Our target is the VapC family toxin of a type II toxin-antitoxin system from Lentisphaerota bacterium, and the sequence we use may be only one domain of it.

Target sequence: MKAAVGVDTCVVLRLLMGMPEDQATRATRFFSDCMRQGVAILVNDLIVAEVYHALLYYYDVPKAQALATLQAFLATPGVLCRGLAPAELAAYDGKGAGSVDRLIRADLLKQTDRLVSFDKDFCRLPGVRTL

Starting binder, a 78-residue minibinder: NKKKLRATLDILKTKKHEFRFITVREVDEDGDDIDGPPYYFIRLKIKDKNRFRRAFGDYIVEVDVDEEKGTATAKPIE

This is the structural model for those sequences.
């Protein structure tokens, strides 16, 4: 029954980064209008992973701040992610394997209890062993 | 609408960029935090623009940065 509008990675980045100014202004107005109208802003785990990656590697935002920003965005009333990201990121303290690896693990564990990896940080997560 | 807002500013410099990390949260009449997540805004310092606008739920807030004092303020405007 609730209305929702899907937004892509770039719309989210404009909201978070505020640049370029023209697109950030339009995204800001759009978000506010959706909230006033009771329209949810819908993202999925893929968009969350792309945003996290862009903050870290395109924008060089320090990891702690990128994580905090994304955690807060996903917790914002009116922002909806029906995937695994809200719970996985809320539980993540920023240490060890990164946010994308944690989403990968959570998704695969829906289908199997046996995960292997060459990445030692990933292998420290429950259910992942060294290959 | 009668929301009261508190803003904080954290300036971080890396080899390539200078970031302004701004937290805005709603407070009650006594200035105590209301339950819920803060809003975080990131701003690369590309120009000397210290006043800008961001979404805060169904509001738009105007953020003012004072780098010399290390402070920020936020006021609802729409």
């Amino acid at each position: 029954m609730k209305a929702a509008v899907g937004v892509d990675t770039c719309v989210v980045l404009r909201l978070l980064m505020g640049m370029p100014e023209d697109q950030a202004t339009r995204a800001t107005r759009f978000f506010s209008d959706c909230m006033r109208q009771g329209v949810a802003i819908l993202v999925n785990d893929l968009i969350v992973a792309e945003v996290y990656h862009a903050l870290l590697y395109y924008y060089d935002v320090p990891k702690a701040q990128a994580l905090a920003t994304l955690q807060a965005f996903l917790a914002t009333p009116g922002v909806l992610c029906r995937g695994l990201a809200p719970a996985e990121l809320a539980a993540y303290d920023g240490k060890g394997a990164g946010s994308v690896d944690r989403l990968i693990r959570a998704d695969l564990l829906k289908q199997t209890d046996r995960l292997v990896s060459f990445d030692k940080d990933f292998c420290r997560l429950p259910g992942v062993r060294t290959l | 609408n009668k929301k009261k807002l508190r803003a904080t500013l954290d300036i971080l410099k890396t080899k390539k960029h200078e970031f302004r990390f701004i937290t805005v949260r709603e407070v009650d009449e006594d200035g105590d935090d209301i339950d819920g997540p803060p809003y975080y805004f990131i701003r690369l310092k590309i120009k000397d623009k210290n006043r800008f606008r961001r979404a805060f739920g169904d509001y738009i807030v105007e953020v003012d940065v004072d780098e010399e004092k290390g402070t920020a303020t936020a006021k609802p405007i729409e």

Every structure and every binding effect I describe is computed, taken from a model's own scoring of the interface and not from an experiment, so whether any of these designs really binds is unknown.

The first variant is E78D, at the very end of the binder, in its last strand. Note that E78D is expected to leave the complex with the target essentially unchanged. In the starting design, E78 forms a salt bridge with the target's R29, and its backbone hydrogen-bonds to the target's R36. D78 has neither contact in any steady way. Aspartate keeps the negative charge but is shorter, which may be why it loses R29. The mutation is not carried forward, and the starting design remains the working design.

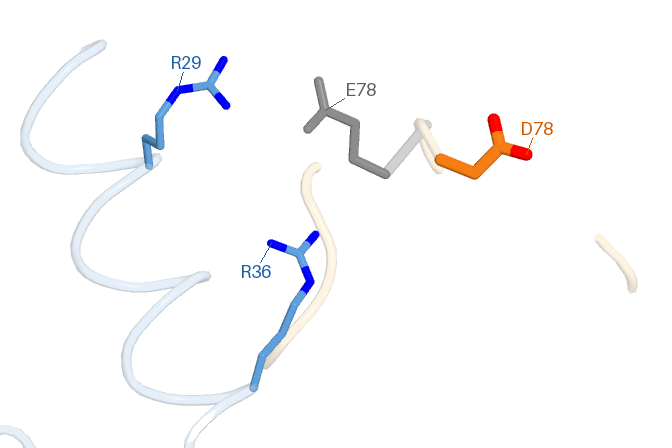
Close-up of E78D, with the old side chain in gray, the new one in orange and target residues R29 and R36 in blue. Dashes in these pictures mark polar contacts in a single prediction; the text goes by what most predictions agree on, which may be fewer bonds.

Next comes Y40I, in the middle of the binder's third strand. With Y40I, the binder is predicted to hold the target far more firmly. Y40 lies against A68, T69 and A72 on a target helix, and I40 lies against the same three. Nearby, the binder's P37 also picks up the target's P77. These are small target residues, so a compact, greasy side chain probably suits them better than a large ring with a polar hydroxyl. Y40I is carried forward.

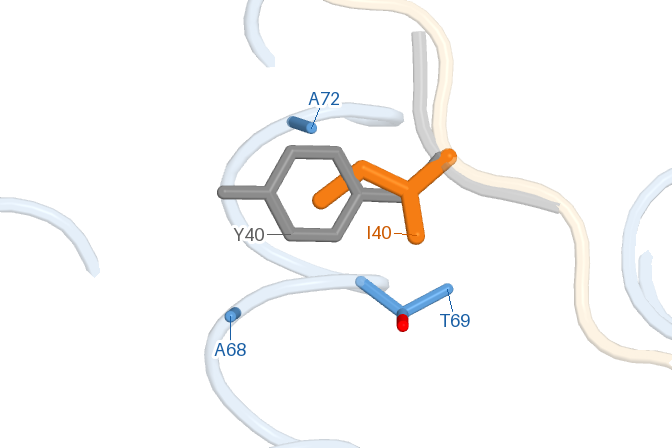
Close-up of Y40I, with target residues A68, T69 and A72.

Now four mutations at once: P37D, F41A, K49Y and D58N. With them in place, the binder is predicted to underperform the working design by a wide margin. Before the change, P37 rests on the target's A75 and P77, F41 makes light contact with L15 and L16, K49 forms a salt bridge with E21, and D58 sits by M35 and R36, its backbone hydrogen-bonded to S32 and R36. For the variant, the model finds no placement we can trust, so there are no new contacts to read. K49Y does remove the positive charge that faces E21, which may hurt, but nothing here separates the four. None is kept.

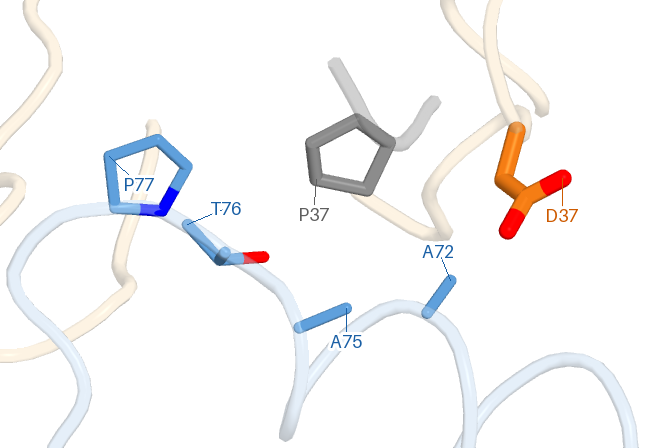
Close-up of P37D, the variant laid onto the earlier design's pose, with target residues A72, A75, T76 and P77.

L44M is also in the third strand, toward its far end. L44M is predicted to strengthen binding to the target. L44 sits against two target methionines, M17 and M19, and M44 sits against the same two. The contact list doesn't explain the gain. One plausible reason is that methionine's longer, more flexible side chain fits better beside them. L44M joins the working design.

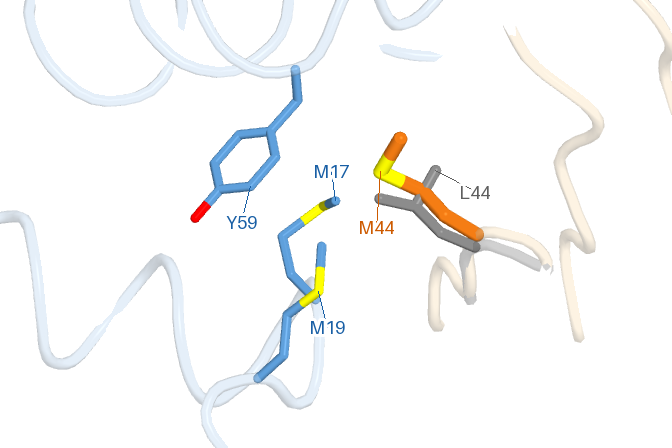
Close-up of L44M, with target residues M17, M19 and Y59.

Then F41Q, between those two strand positions. When F41Q is introduced into the working design, predicted binding to the target declines sharply. F41 touches the target's L15 and L16 only lightly, and Q41 has no steady contact at all. The binder's E78 gains a salt bridge with R36, but Y39 loses T76 and A55 loses T28. Swapping a greasy ring for a polar side chain beside two leucines probably hurts, though such light contacts don't fully account for so large a drop. F41 stays.

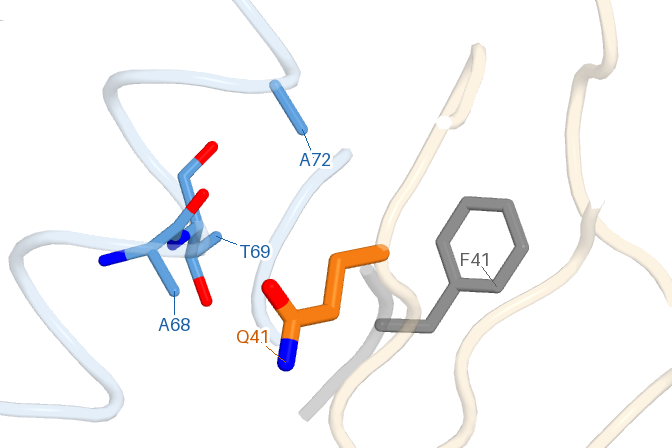
Close-up of F41Q, the old binder laid onto the new pose, with target residues A68, T69 and A72.

A55K moves us to the fourth strand. As for A55K, the binder ends up binding far worse, according to the model. A55 is a small residue tucked against the target's T28 and F31. With lysine there, the model can't settle on a reliable pose. The likely trouble is a long, charged side chain where only a methyl group sat, facing a phenylalanine. A55 is retained.

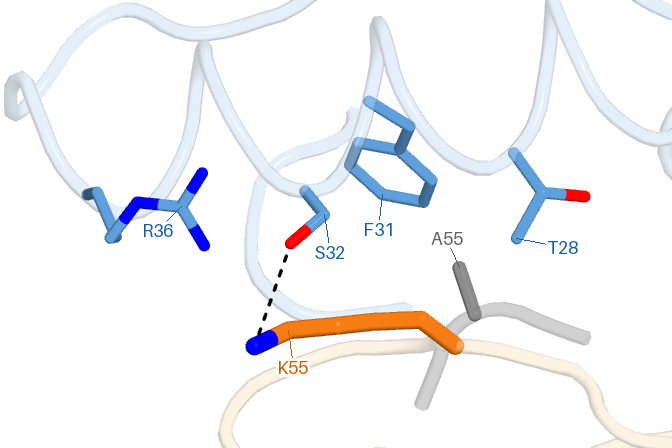
Close-up of A55K, with target residues T28, F31, S32 and R36.

Back to position 41, this time with F41E. The mutation is expected to weaken the complex with the target severely. The phenylalanine's light contacts with L15 and L16 are all we have to compare, because the variant's own pose is not dependable. A negative charge next to two leucines is a reasonable suspect. The working design keeps F41.

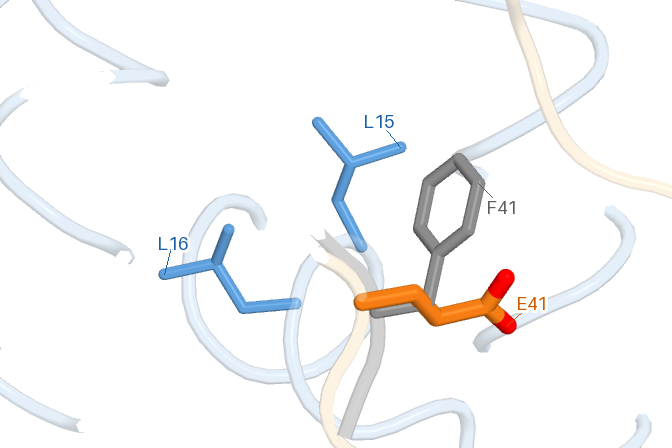
Close-up of F41E, with target residues L15 and L16.

D58Y changes a loop residue that faces a target helix. With D58Y, the binder is predicted to hold the target less firmly. In the working design, D58 sits by M35 and R36, and its backbone hydrogen-bonds to S32. Y58 keeps only M35, and elsewhere the binder's P38 loses A72. Tyrosine's bulk may push the loop out of place. D58 remains.

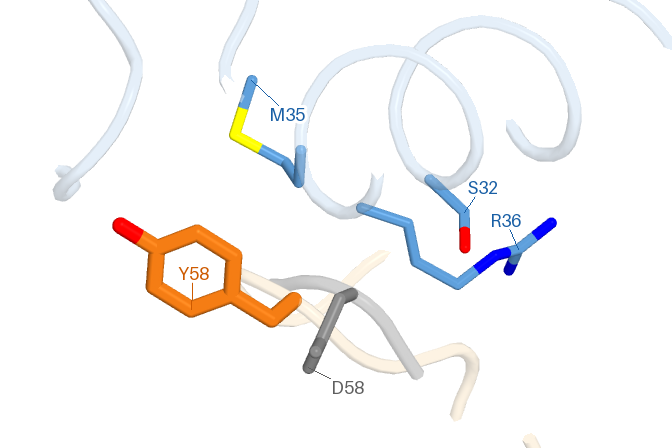
Close-up of D58Y, with target residues S32, M35 and R36.

The next variant combines K3I, R20F, F41K and R53E. With all four in place, the binder is predicted to fall far short of the working design. K3 and R20 had no steady contact with the target, R53 only grazed T28, and F41 had its light touch on L15 and L16. The variant's pose is too uncertain to interpret. F41K puts a charge beside those leucines, which would fit the losses seen with glutamine and glutamate, but this variant can't isolate it. All four are dropped.

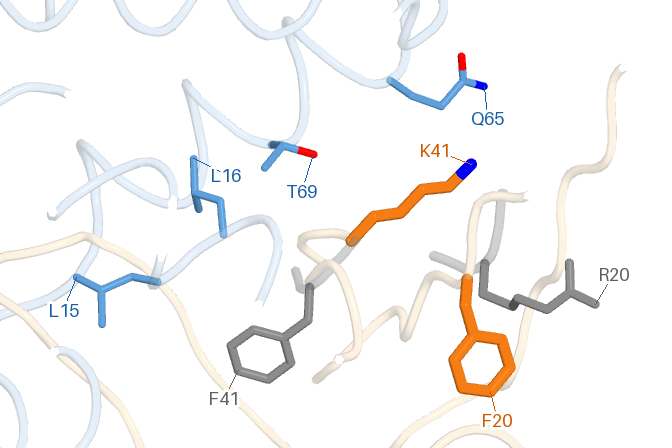
Close-up of F41K and R20F, the variant laid onto the earlier design's pose, with target residues L15, L16, Q65 and T69.

D58P returns to the loop. D58P is predicted to strengthen binding to the target. P58 stays against M35 and R36, and its backbone now hydrogen-bonds to R36 as well as S32. The binder's Y39 also gains contact with F31. Proline is compact and uncharged, which may suit M35 better than aspartate's charge or tyrosine's bulk. D58P is carried forward.

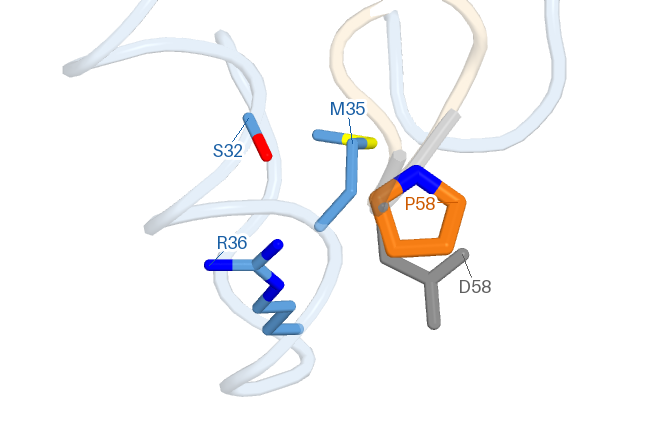
Close-up of D58P, with target residues S32, M35 and R36.

F41Q now gets a second test, in this improved background. When it is introduced into the working design, predicted binding again declines sharply. This time the Q41 side chain does hydrogen-bond to the backbone of the target's L15. The binder's R54 gains a salt bridge with E21 and a hydrogen bond to the backbone of G18, and M44 gains contact with M19. Against that, Y39 loses F31 and P58 loses its contact with R36. The new polar contacts apparently don't make up for the missing aromatic ring. F41 stays once more.

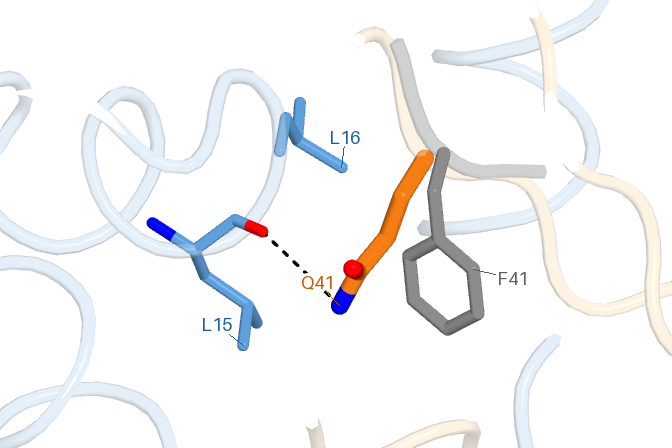
Close-up of F41Q in the later working design, with target residues L15 and L16.

Another group of four: L12E, P38V, I46V and R54M. As for this set, the binder ends up binding better, by prediction. E12 keeps the target's P62 but gives up Q65. V38 grazes A72 just as P38 did, and position 46 has no steady contact either way. M54 keeps only a light touch on T28, where R54 also brushed L15, M17 and G18. Around them, T14 gains a hydrogen bond to D60, F41 settles against L15, and the R43 side chain hydrogen-bonds to the backbone of L16. H17 loses its hydrogen bond to D60, and P37 loses A75. The contacts don't say which mutation helps, so the credit stays with the group. All four are carried forward.

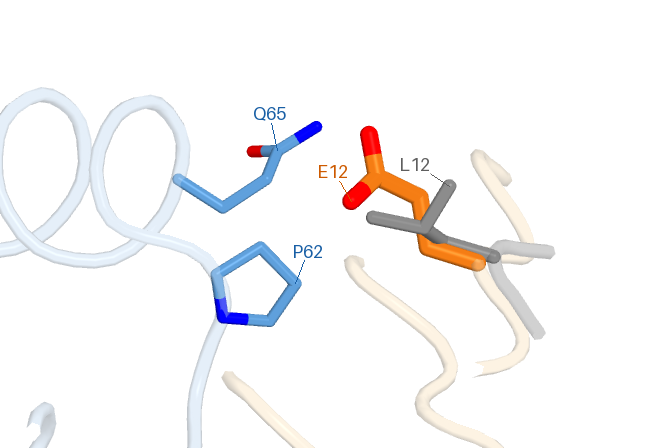
Close-up of L12E, with target residues P62 and Q65.

Then Y39S, I42V, M44I and P58H together. This combination is expected to leave the complex about as strong as before. S39 gives up F31 and T76 for a light touch on A72. V42 keeps its backbone pairing with L16 and its contacts with M17 and T69, but loses V61. I44 keeps M17 and loses M19. H58 holds M35 and R36, with backbone hydrogen bonds to S32 and R36. F41 loses L15, and A55 loses F31. Helpful and harmful effects may be canceling, but we can't tell. None is adopted.

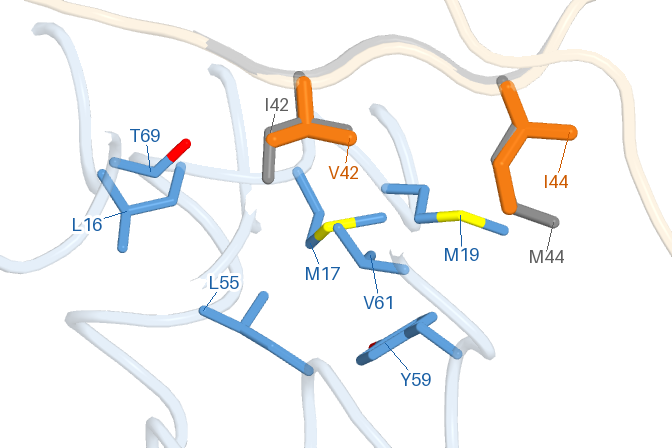
Close-up of I42V and M44I, with target residues L16, M17, M19, L55, Y59, V61 and T69.

R43F is a single change in the third strand. With R43F, the binder is predicted to hold the target less firmly. The R43 side chain hydrogen-bonds to the backbone of L16 and lies against M17 and G18. F43 only grazes M17. Phenylalanine can't replace that hydrogen bond, which probably explains much of the loss. R43 is kept.

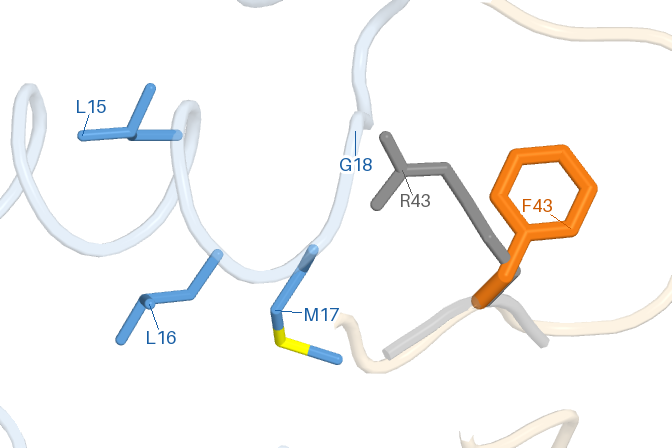
Close-up of R43F, with target residues L15, L16, M17 and G18.

I60F is in the fifth strand. With I60F in place, the binder is predicted to underperform the working design. Both side chains meet the target's T28, R29 and S32. The backbone of G57 gains a hydrogen bond to S32, while E78 loses its salt bridge with R29. Losing that salt bridge cost little in E78D, so the larger ring crowding this spot seems the likelier cause. I60 stays.

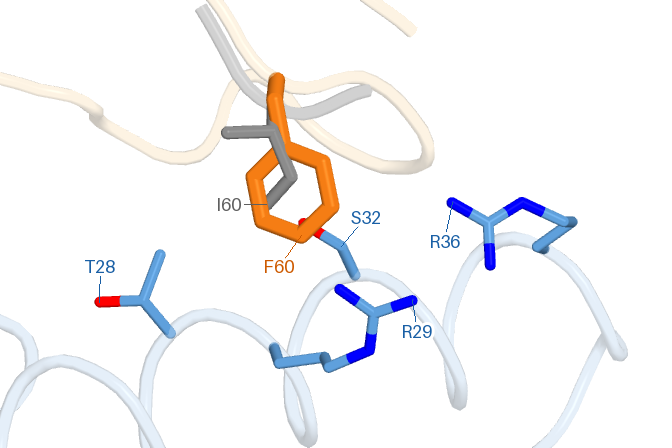
Close-up of I60F, with target residues T28, R29, S32 and R36.

Four more together: F19Y, F21Y, I42K and M54Y. The set is predicted to weaken binding to the target drastically. F19 covers D60, V61 and P62, F21 covers V61 and Q65, I42 pairs with the backbone of L16 among M17, V61 and T69, and M54 merely brushes T28. The model offers no trustworthy pose for the variant. I42K, which puts a charge among mostly greasy neighbors, is a fair suspect but an unproven one. The working design is unchanged.

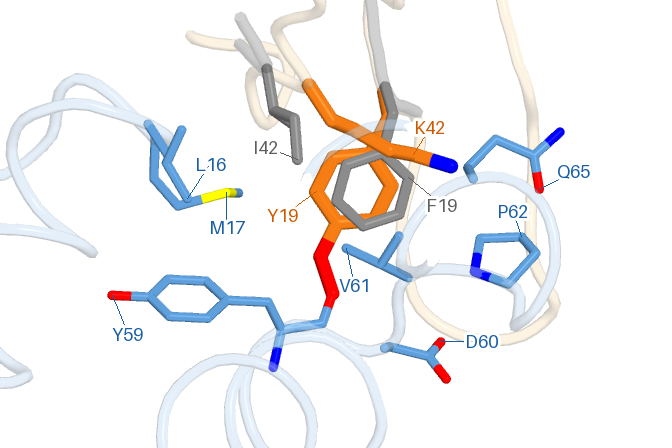
Close-up of I42K and F19Y, with target residues L16, M17, Y59, D60, V61, P62 and Q65.

And F19Y, I40R, I42V and R43P. When these are introduced into the working design, predicted binding falls steeply. The Y19 side chain hydrogen-bonds to the backbone of Y59 but loses P62. R40 gains a hydrogen bond to Q65 and still meets A68, T69 and A72. V42 keeps its backbone pairing but loses V61. P43 lacks arginine's hydrogen bond to L16, a loss also seen in the weaker R43F, so it may contribute here. T14 loses D60, and Y39 loses F31. The four can't be separated, and none is kept.

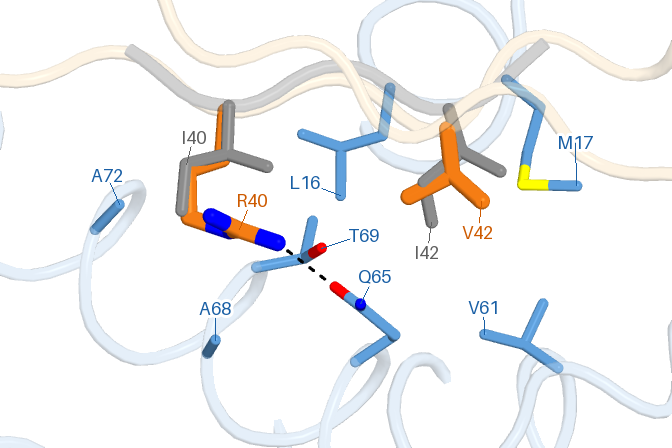
Close-up of I42V and I40R, with target residues L16, M17, V61, Q65, A68, T69 and A72.

So the best design overall is the working design carrying Y40I, L44M, D58P, L12E, P38V, I46V and R54M, and it is predicted to bind far better than the start.

Final design: NKKKLRATLDIEKTKKHEFRFITVREVDEDGDDIDGPVYIFIRMKVKDKNRFRMAFGPYIVEVDVDEEKGTATAKPIE

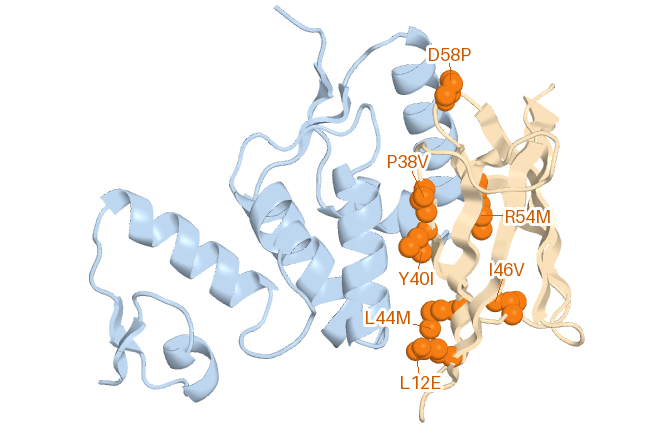
The whole final complex, target in pale blue and binder in pale orange, with the side chains that differ from the start as orange spheres.

What does this target want from a binder? Mostly, a well-chosen third strand. At 40, the predictions favor a compact aliphatic against A68, T69 and A72. Isoleucine clearly beats tyrosine, and arginine appears only in a failing group. At 41, they favor keeping phenylalanine beside L15 and L16: glutamine, tried twice, and glutamate each cost a great deal alone, while alanine and lysine appear only in failing groups. At 42, an aliphatic looks sensible; valine's effect is unresolved, and lysine is suspect. At 43, arginine is favored over phenylalanine for its hydrogen bond to L16. At 44, methionine is favored over leucine beside M17 and M19.

Around that strand, keep 55 small, since lysine is predicted to be very costly near F31. Prefer compact proline at 58 and avoid tyrosine there. Keep isoleucine at 60 instead of phenylalanine. Phenylalanines at 19 and 21 cover the D60 to P62 stretch and Q65, and K49 pairs with E21, but those positions were changed only in groups, so their importance is a guess. Position 78 looks forgiving, at least toward aspartate. Above all, the predictions advise against putting charge or extra bulk where the binder meets this target's small and greasy residues.